# Minibinder edits against a Flavobacterium DUF4375 protein

The target was a DUF4375 domain-containing protein from Flavobacterium, possibly a single domain of it. Its site was a mostly helical surface with adjoining loops, mixing aromatic, aliphatic and charged side chains.

Target sequence: MRKTLIIITMSLSYVLIFCSEKKTESKKEIIKIETPEYVKMNKNSKLTDSLLNVAISKGDEKVYNTVAGNFILDANYEGLLYYSLMMANKYNSPEAHYHIFLILSNPNNGQPFEQLDDKTKNLALYHLVKSDELGYESAKYSIKEVFGNDEVNQKSDFYLKKYNN

Starting binder sequence: MDKERIKKLIEKARKIAKENPPKPGAPKIPDPNFPIPITGDDENLDVLETLVEIYEKSGGPGYAEDIADQLEKLLEK

The two are predicted to dock like this:
Amino acid sequence: MRKTLIIITMSLSYVLIFCSEKKTESKKEIIKIETPEYVKMNKNSKLTDSLLNVAISKGDEKVYNTVAGNFILDANYEGLLYYSLMMANKYNSPEAHYHIFLILSNPNNGQPFEQLDDKTKNLALYHLVKSDELGYESAKYSIKEVFGNDEVNQKSDFYLKKYNN
Amino acid sequence: MDKERIKKLIEKARKIAKENPPKPGAPKIPDPNFPIPITGDDENLDVLETLVEIYEKSGGPGYAEDIADQLEKLLEK
Repeated sequence: MRKTLIIITMSLSYVLIFCSEKKTESKKEIIKIETPEYVKMNKNSKLTDSLLNVAISKGDEKVYNTVAGNFILDANYEGLLYYSLMMANKYNSPEAHYHIFLILSNPNNGQPFEQLDDKTKNLALYHLVKSDELGYESAKYSIKEVFGNDEVNQKSDFYLKKYNN
Repeated sequence: MDKERIKKLIEKARKIAKENPPKPGAPKIPDPNFPIPITGDDENLDVLETLVEIYEKSGGPGYAEDIADQLEKLLEK
């Protein structure tokens, strides 16, 4: 499961790069560096909620992908999950399916992927495999890290059925 | 709007919030930036039920109490 952590680390690396530079042993005061645009956008909750509501109303994947990407970079996973589920369920968005996998596997919810309960694991795997079935390129990397192979033996519905029992 | 479905979801969400209290020292609810729309149509309820099920299985309260509160307001209309 270190490989699932690597994928989460890649998303967190963008955030950690901005955060951890403040800790360097250099005596430079870093307090006044410009706030990244995604941080400014994510702090404007009315704007981001309005954009996400428009995206789920119209199936606007471009708007969803842009705003969701900013949430991921800011590690604001809990605020995004509703909208990802809507985009995936209603419009079968490949990137939204992948985001659900990332969110459910997020160690900031207190658990690495291997420590999740079986039902949450199966839901996360359903969305990961579904995103790959829909052709989302980043899913292939996560498939290889989670399953140890470039392909899975099971279709996404297998994991969904295990989630539902 | 399916009022019986909403009542069942409220009941489940409140049970989960009660059974999975926040860790000691965590900030108290309500969250002034509650991010989840509550409209009550079938697609909204499908996702809300999924969220509540995720909270139940992960053992955390998530937004379960806030979801229940907003659904109760919806029923009062």

The 77-residue binder met this site mainly through a loop and its second helix. All structures were modelled, and all binding effects were computed from them rather than measured. Each design was made from, and compared with, the best so far, called the incumbent. Edited residues always belong to the binder.

## 1. Asn44→Asp and Val47→Ile

These second-helix edits came out far behind in the prediction, and the complex could not be modelled reliably. Asn44 had hydrogen-bonded to target Tyr82, while Val47 lay against target Tyr82, Leu85 and Met86. Either the new charge or the extra bulk may have been responsible.

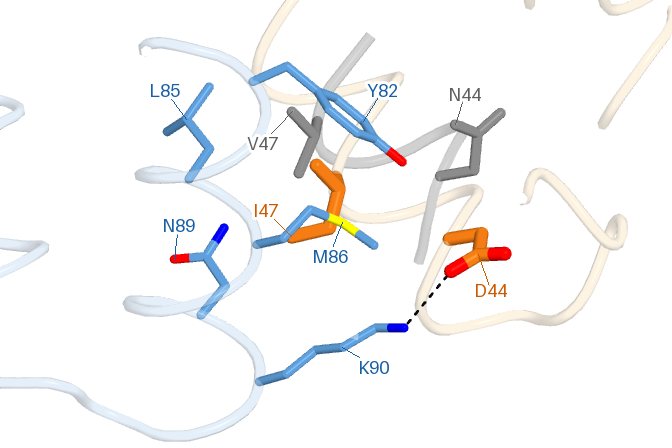
Val47→Ile and Asn44→Asp near target Tyr82, Leu85 and Met86, with old side chains gray, new ones orange and target residues blue. Each close-up shows one of several predicted models, with close polar atoms joined by dashes; the text counts only contacts that most of the models share.

## 2. Thr39→Ser, Asn44→Asp and Val47→Glu

The calculation strongly disfavored this combination and found no dependable placement. Loop residue Thr39 had made no stable contact. The other edits brought carboxylates to a largely nonpolar patch, where shedding water would probably be costly. Asn44→Asp was shared with the previous design but never tested alone.

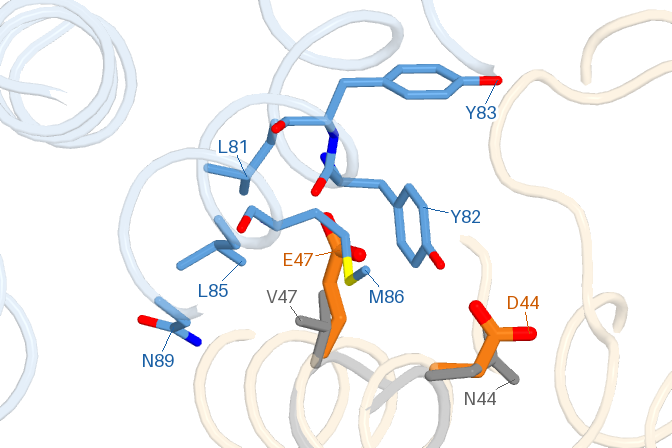
Val47→Glu and Asn44→Asp, laid onto the earlier pose, near target Tyr82, Leu85 and Met86.

## 3. Leu48→Glu

Predicted affinity was far lower with Leu48→Glu, and the binder's position became uncertain. The leucine had rested against target Tyr82. A charged replacement probably suited that aromatic surface poorly, though it might also have disturbed the binder's fold.

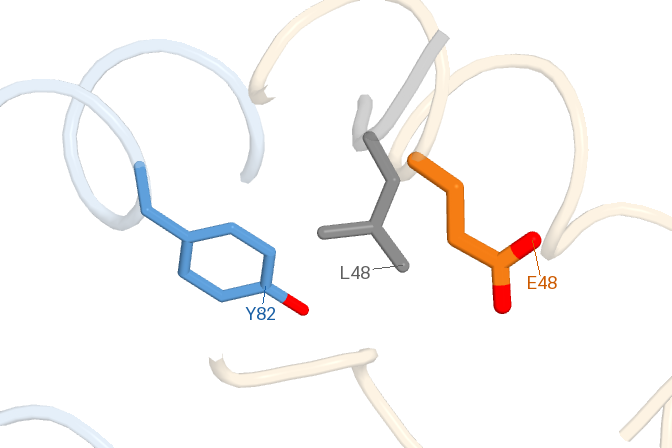
Leu48→Glu, laid onto the earlier pose, beside target Tyr82.

## 4. Ile36→Lys

This loop edit ranked higher and became the incumbent. Ile36 had touched target Tyr82, whereas the lysine found no consistent partner, and binder Phe34 now met that tyrosine. Binder Pro35 and Pro37 lost their contacts with target Tyr83, and binder Glu43 its salt bridge to target Lys90. These changes did not readily explain the gain.

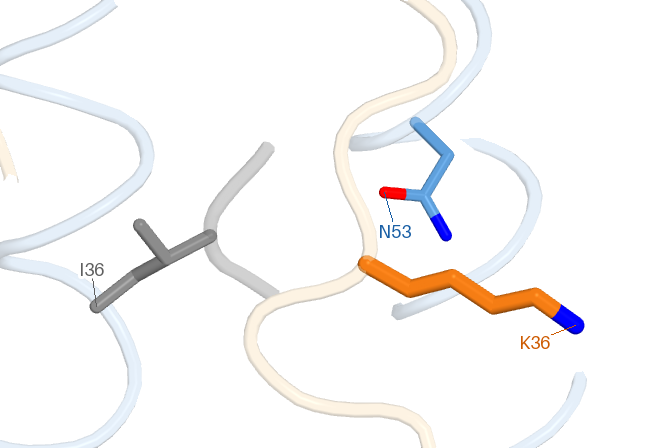
Ile36→Lys near target Asn53, with the old binder laid onto the new pose.

## 5. Glu53→Trp

Glu53→Trp, in the second helix, gave a far poorer predicted binder. The glutamate had formed a salt bridge with target Lys119 and a hydrogen bond with target Tyr163. Tryptophan touched both, along with target Thr120, but made neither bond, suggesting that polar pairing mattered more here than bulk.

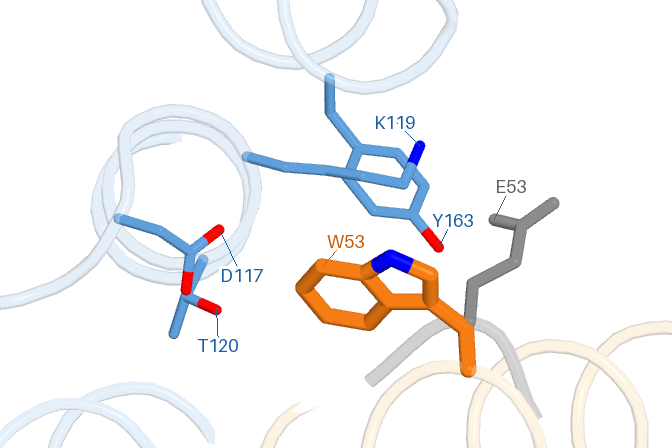
Glu53→Trp among target Lys119, Thr120 and Tyr163.

## 6. Pro35→Tyr and Pro61→His

The pair came out behind in the prediction. Pro35, in the loop, had lain against target Tyr82, and Pro61, in the third helix, against target Glu78. Their replacements only grazed target Asn53 and Glu78, respectively. The binder shifted, its Asn44 reaching target Met86 and its Glu53 losing packing against target Lys119. The prolines may have supplied useful rigidity as well as contact.

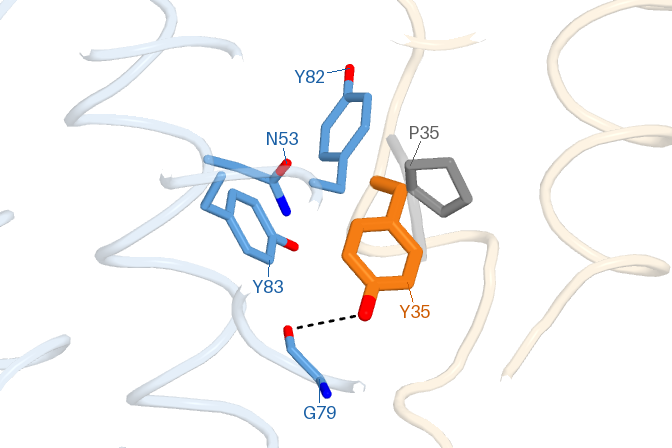
Pro35→Tyr near target Asn53, Tyr82 and Tyr83.

## 7. Ile29→Leu and Glu53→Asp

Predicted affinity was higher with these edits, and both were carried forward. In the loop, Leu29 reached target Glu78, where isoleucine had made no lasting contact. The shorter Asp53 preserved the salt bridge to target Lys119 and the hydrogen bond to target Tyr163. The new loop contact may have helped, but neither edit was isolated.

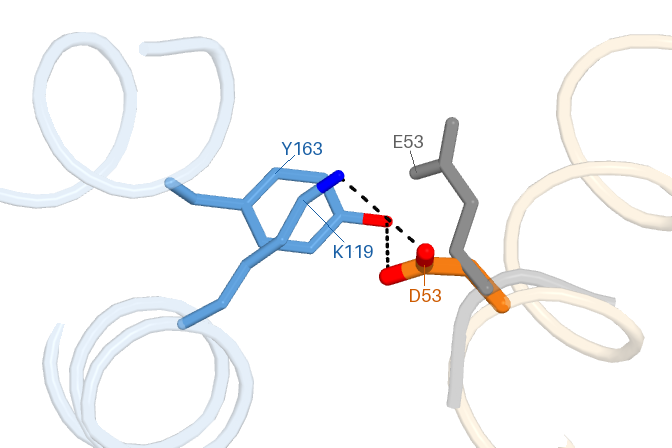
Glu53→Asp beside target Lys119 and Tyr163.

## 8. Lys36→His, Glu43→Val and Leu51→Phe

This design ranked far lower and yielded no trustworthy complex. Lys36 had only brushed target Asn53 and Tyr83, Glu43 had leaned on target Lys90, and Leu51 had nestled among target Leu81, Tyr82 and Leu85. A rigid ring might have crowded that cluster, although valine also removed an acid beside the target lysine.

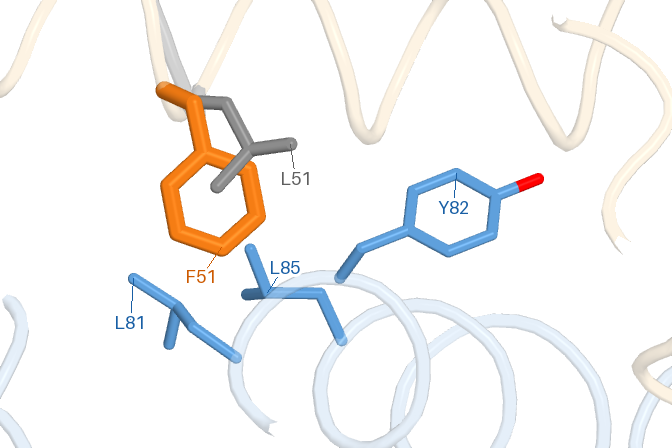
Leu51→Phe, laid onto the earlier pose, among target Leu81, Tyr82 and Leu85.

## 9. Ala26→Gly, Phe34→Ser and Ser58→Asn

The calculation favored these edits, making this design the incumbent. Ser58, in the second helix, had scarcely reached target Gln111, whereas the longer asparagine hydrogen-bonded to target Asp117 and Thr120. Position 26 stayed free of stable contacts, and Ser34 gave up the phenylalanine's contact with target Tyr82.

As the binder shifted, its Pro27 met target Glu78 and Gly79 and its Leu29 met target Tyr82, while its Pro37 lost a backbone hydrogen bond to that tyrosine. The asparagine's bonds and the rearranged loop were both plausible contributors.

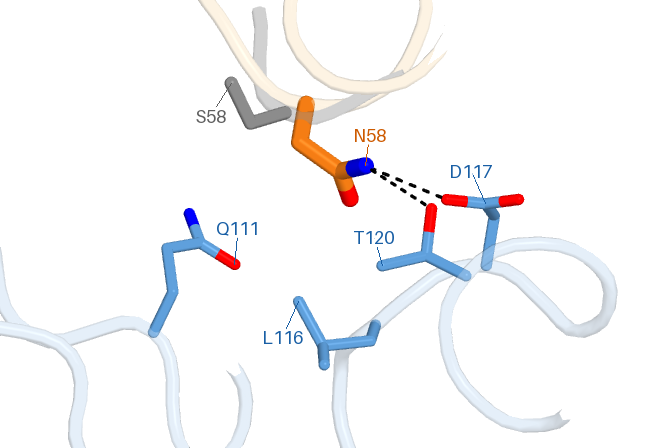
Ser58→Asn near target Gln111, Asp117 and Thr120.

## 10. Ile54→Leu and Lys57→Ala

Together these second-helix edits gave a better predicted binder and were retained. Position 54 kept its contact with target Leu123 and exchanged target Leu104 for Thr120. Lys57 had lain against target Asp117 but also close to target Lys119, so alanine, which only skimmed the aspartate, may have relieved repulsion.

The binder moved again. Its Pro27 left target Glu78 and Gly79 for Thr120, its Leu29 left target Tyr82, and its Gly26 backbone hydrogen-bonded to target Asn108 and Gln111. This loop anchoring might also have contributed.

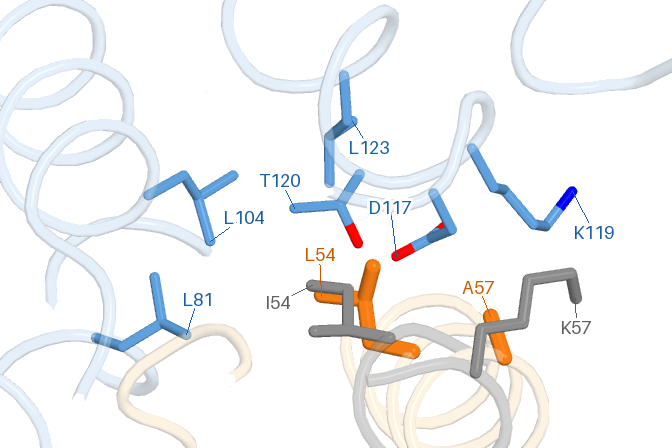
Ile54→Leu and Lys57→Ala near target Leu104, Asp117, Lys119, Thr120 and Leu123.

## 11. Lys28→Leu and Leu54→Val

Predicted affinity fell sharply with this pair. Loop residue Lys28 had stretched along target Tyr77, Glu78 and Asn108, whereas leucine met target Glu78 and Pro107. The smaller Val54 touched target Leu104 instead of Thr120 and Leu123. Binder Leu51 gained contact with target Tyr82 in the shifted complex, but binder Gly26 lost its hydrogen bonds and Pro27 left target Thr120. Either edit could have unseated the loop.

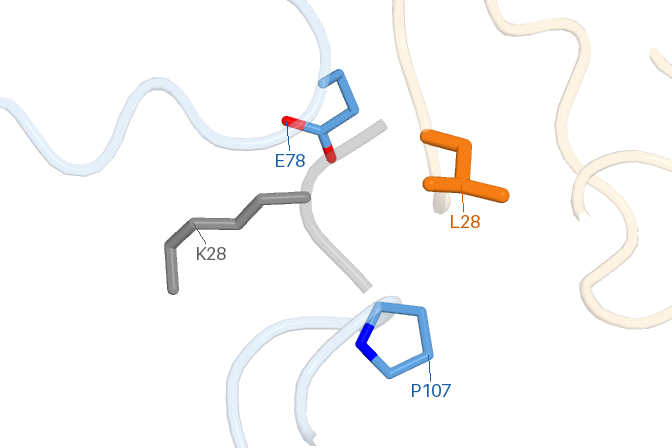
Lys28→Leu near target Glu78 and Pro107, with the old binder laid onto the new pose.

## 12. Asn44→Arg and Thr50→Arg

The two arginines were heavily disfavored by the calculation, which left the binding geometry unresolved. Asn44 had hydrogen-bonded to target Tyr82 and touched target Met86, and Thr50 had sat against target Leu85. Long, charged side chains probably fitted poorly where compact, neutral ones had served.

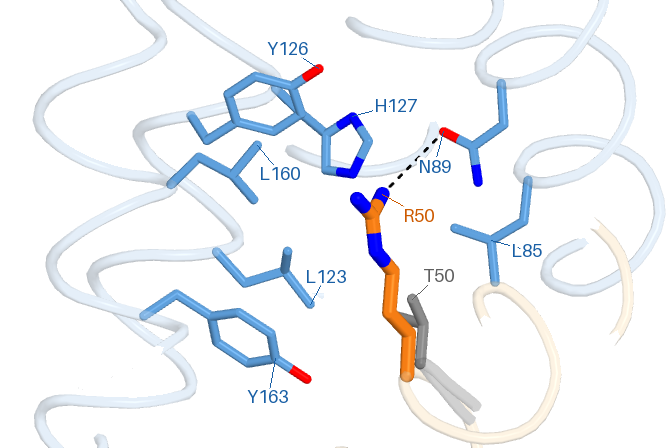
Thr50→Arg near target Leu85, Asn89, Leu123 and Tyr163.

## 13. Lys36→Ile

Restoring isoleucine came out ahead in the prediction and gave a new incumbent. By this stage Lys36 formed a salt bridge with target Asp49, hydrogen-bonded to the backbone of target Gly79 and touched target Tyr82 and Tyr83. Isoleucine kept only the Tyr82 contact. Binder Ser34 reached target Glu78, while binder Pro37 and Asn44 lost some contacts.

The contacts did not account for the improvement. Since the opposite edit had been favored in design 4, the preference here apparently depended on the rest of the binder.

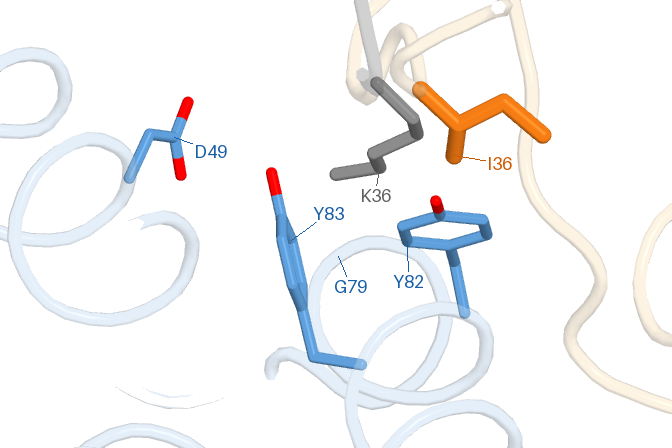
Lys36→Ile near target Asp49, Gly79, Tyr82 and Tyr83.

## 14. Leu29→Val

Shortening this loop residue lowered predicted affinity. Both side chains made only marginal contact with target Glu78 and Leu81, so the interface offered no clear explanation. Branching near the backbone may have suited the loop less well, consistent with the earlier move away from isoleucine.

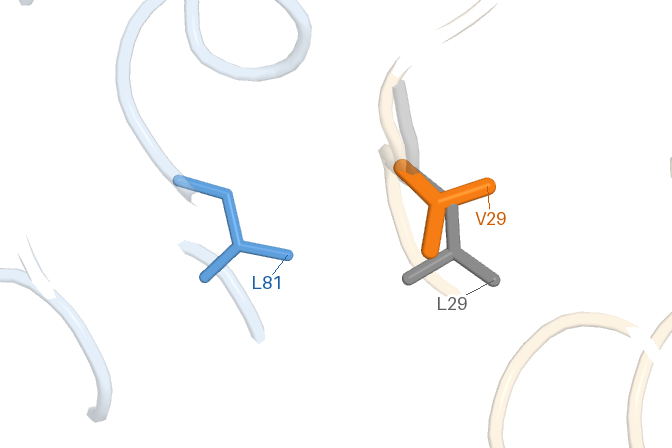
Leu29→Val beside target Leu81.

## 15. Lys28→Trp

Lys28→Trp ranked far lower. The tryptophan abandoned target Tyr77, Glu78 and Asn108 for the hydrophobic target residues Leu81, Ile103, Leu104 and Pro107. Binder Pro37 and Asn44 regained contacts, but binder Gly26 lost its hydrogen bond to target Gln111, Pro27 left target Thr120 and Ser34 left target Glu78. As with leucine at position 28, the loop's anchoring suffered, apparently outweighing the new nonpolar contact.

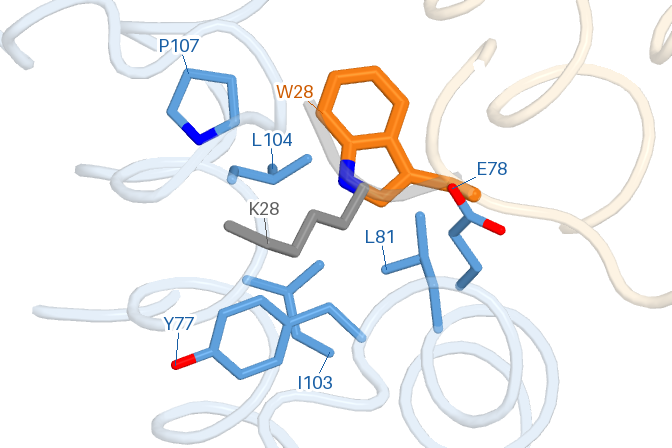
Lys28→Trp near target Tyr77, Glu78, Leu81, Ile103, Leu104 and Pro107, with the old binder laid onto the new pose.

## What the predictions favor

Design 13 was the best overall, ranking far above the start with a confidently modelled interface. It carried Ala26→Gly, Ile29→Leu, Phe34→Ser, Glu53→Asp, Ile54→Leu, Lys57→Ala and Ser58→Asn.

Final binder sequence: MDKERIKKLIEKARKIAKENPPKPGGPKLPDPNSPIPITGDDENLDVLETLVDLYEANGGPGYAEDIADQLEKLLEK

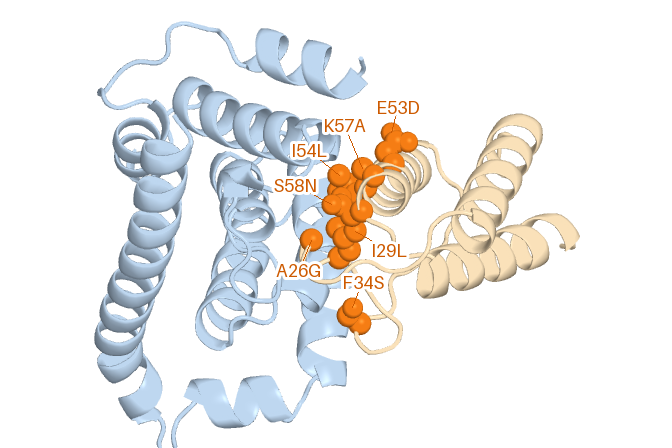
The final complex, with the target pale blue, the binder pale orange and side chains that differ from the start as orange spheres.

The predictions favored compact, uncharged binder side chains over target Leu81, Tyr82, Leu85 and Met86. Binder Ile36, Pro37, Val47, Thr50 and Leu51 covered this patch, and Asn44 hydrogen-bonded to target Tyr82. Farther along the helix, the preferred arrangement had an acid at binder position 53 facing target Lys119 and Tyr163, Leu54 against target Leu123, a small neutral residue at 57, and Asn58 bonded to target Thr120. In the binder loop, it had the Gly26 backbone bonded to target Asn108 and Gln111, Pro27 against target Leu104 and Thr120, lysine at 28 and leucine at 29.

The clearest edits to avoid, each disfavored alone, were glutamate at binder position 48, tryptophan at 28 or 53, and valine at 29. Charges at 44, 47 or 50 and an aromatic ring at 51 also fared poorly in the predictions, but were tested only alongside other edits.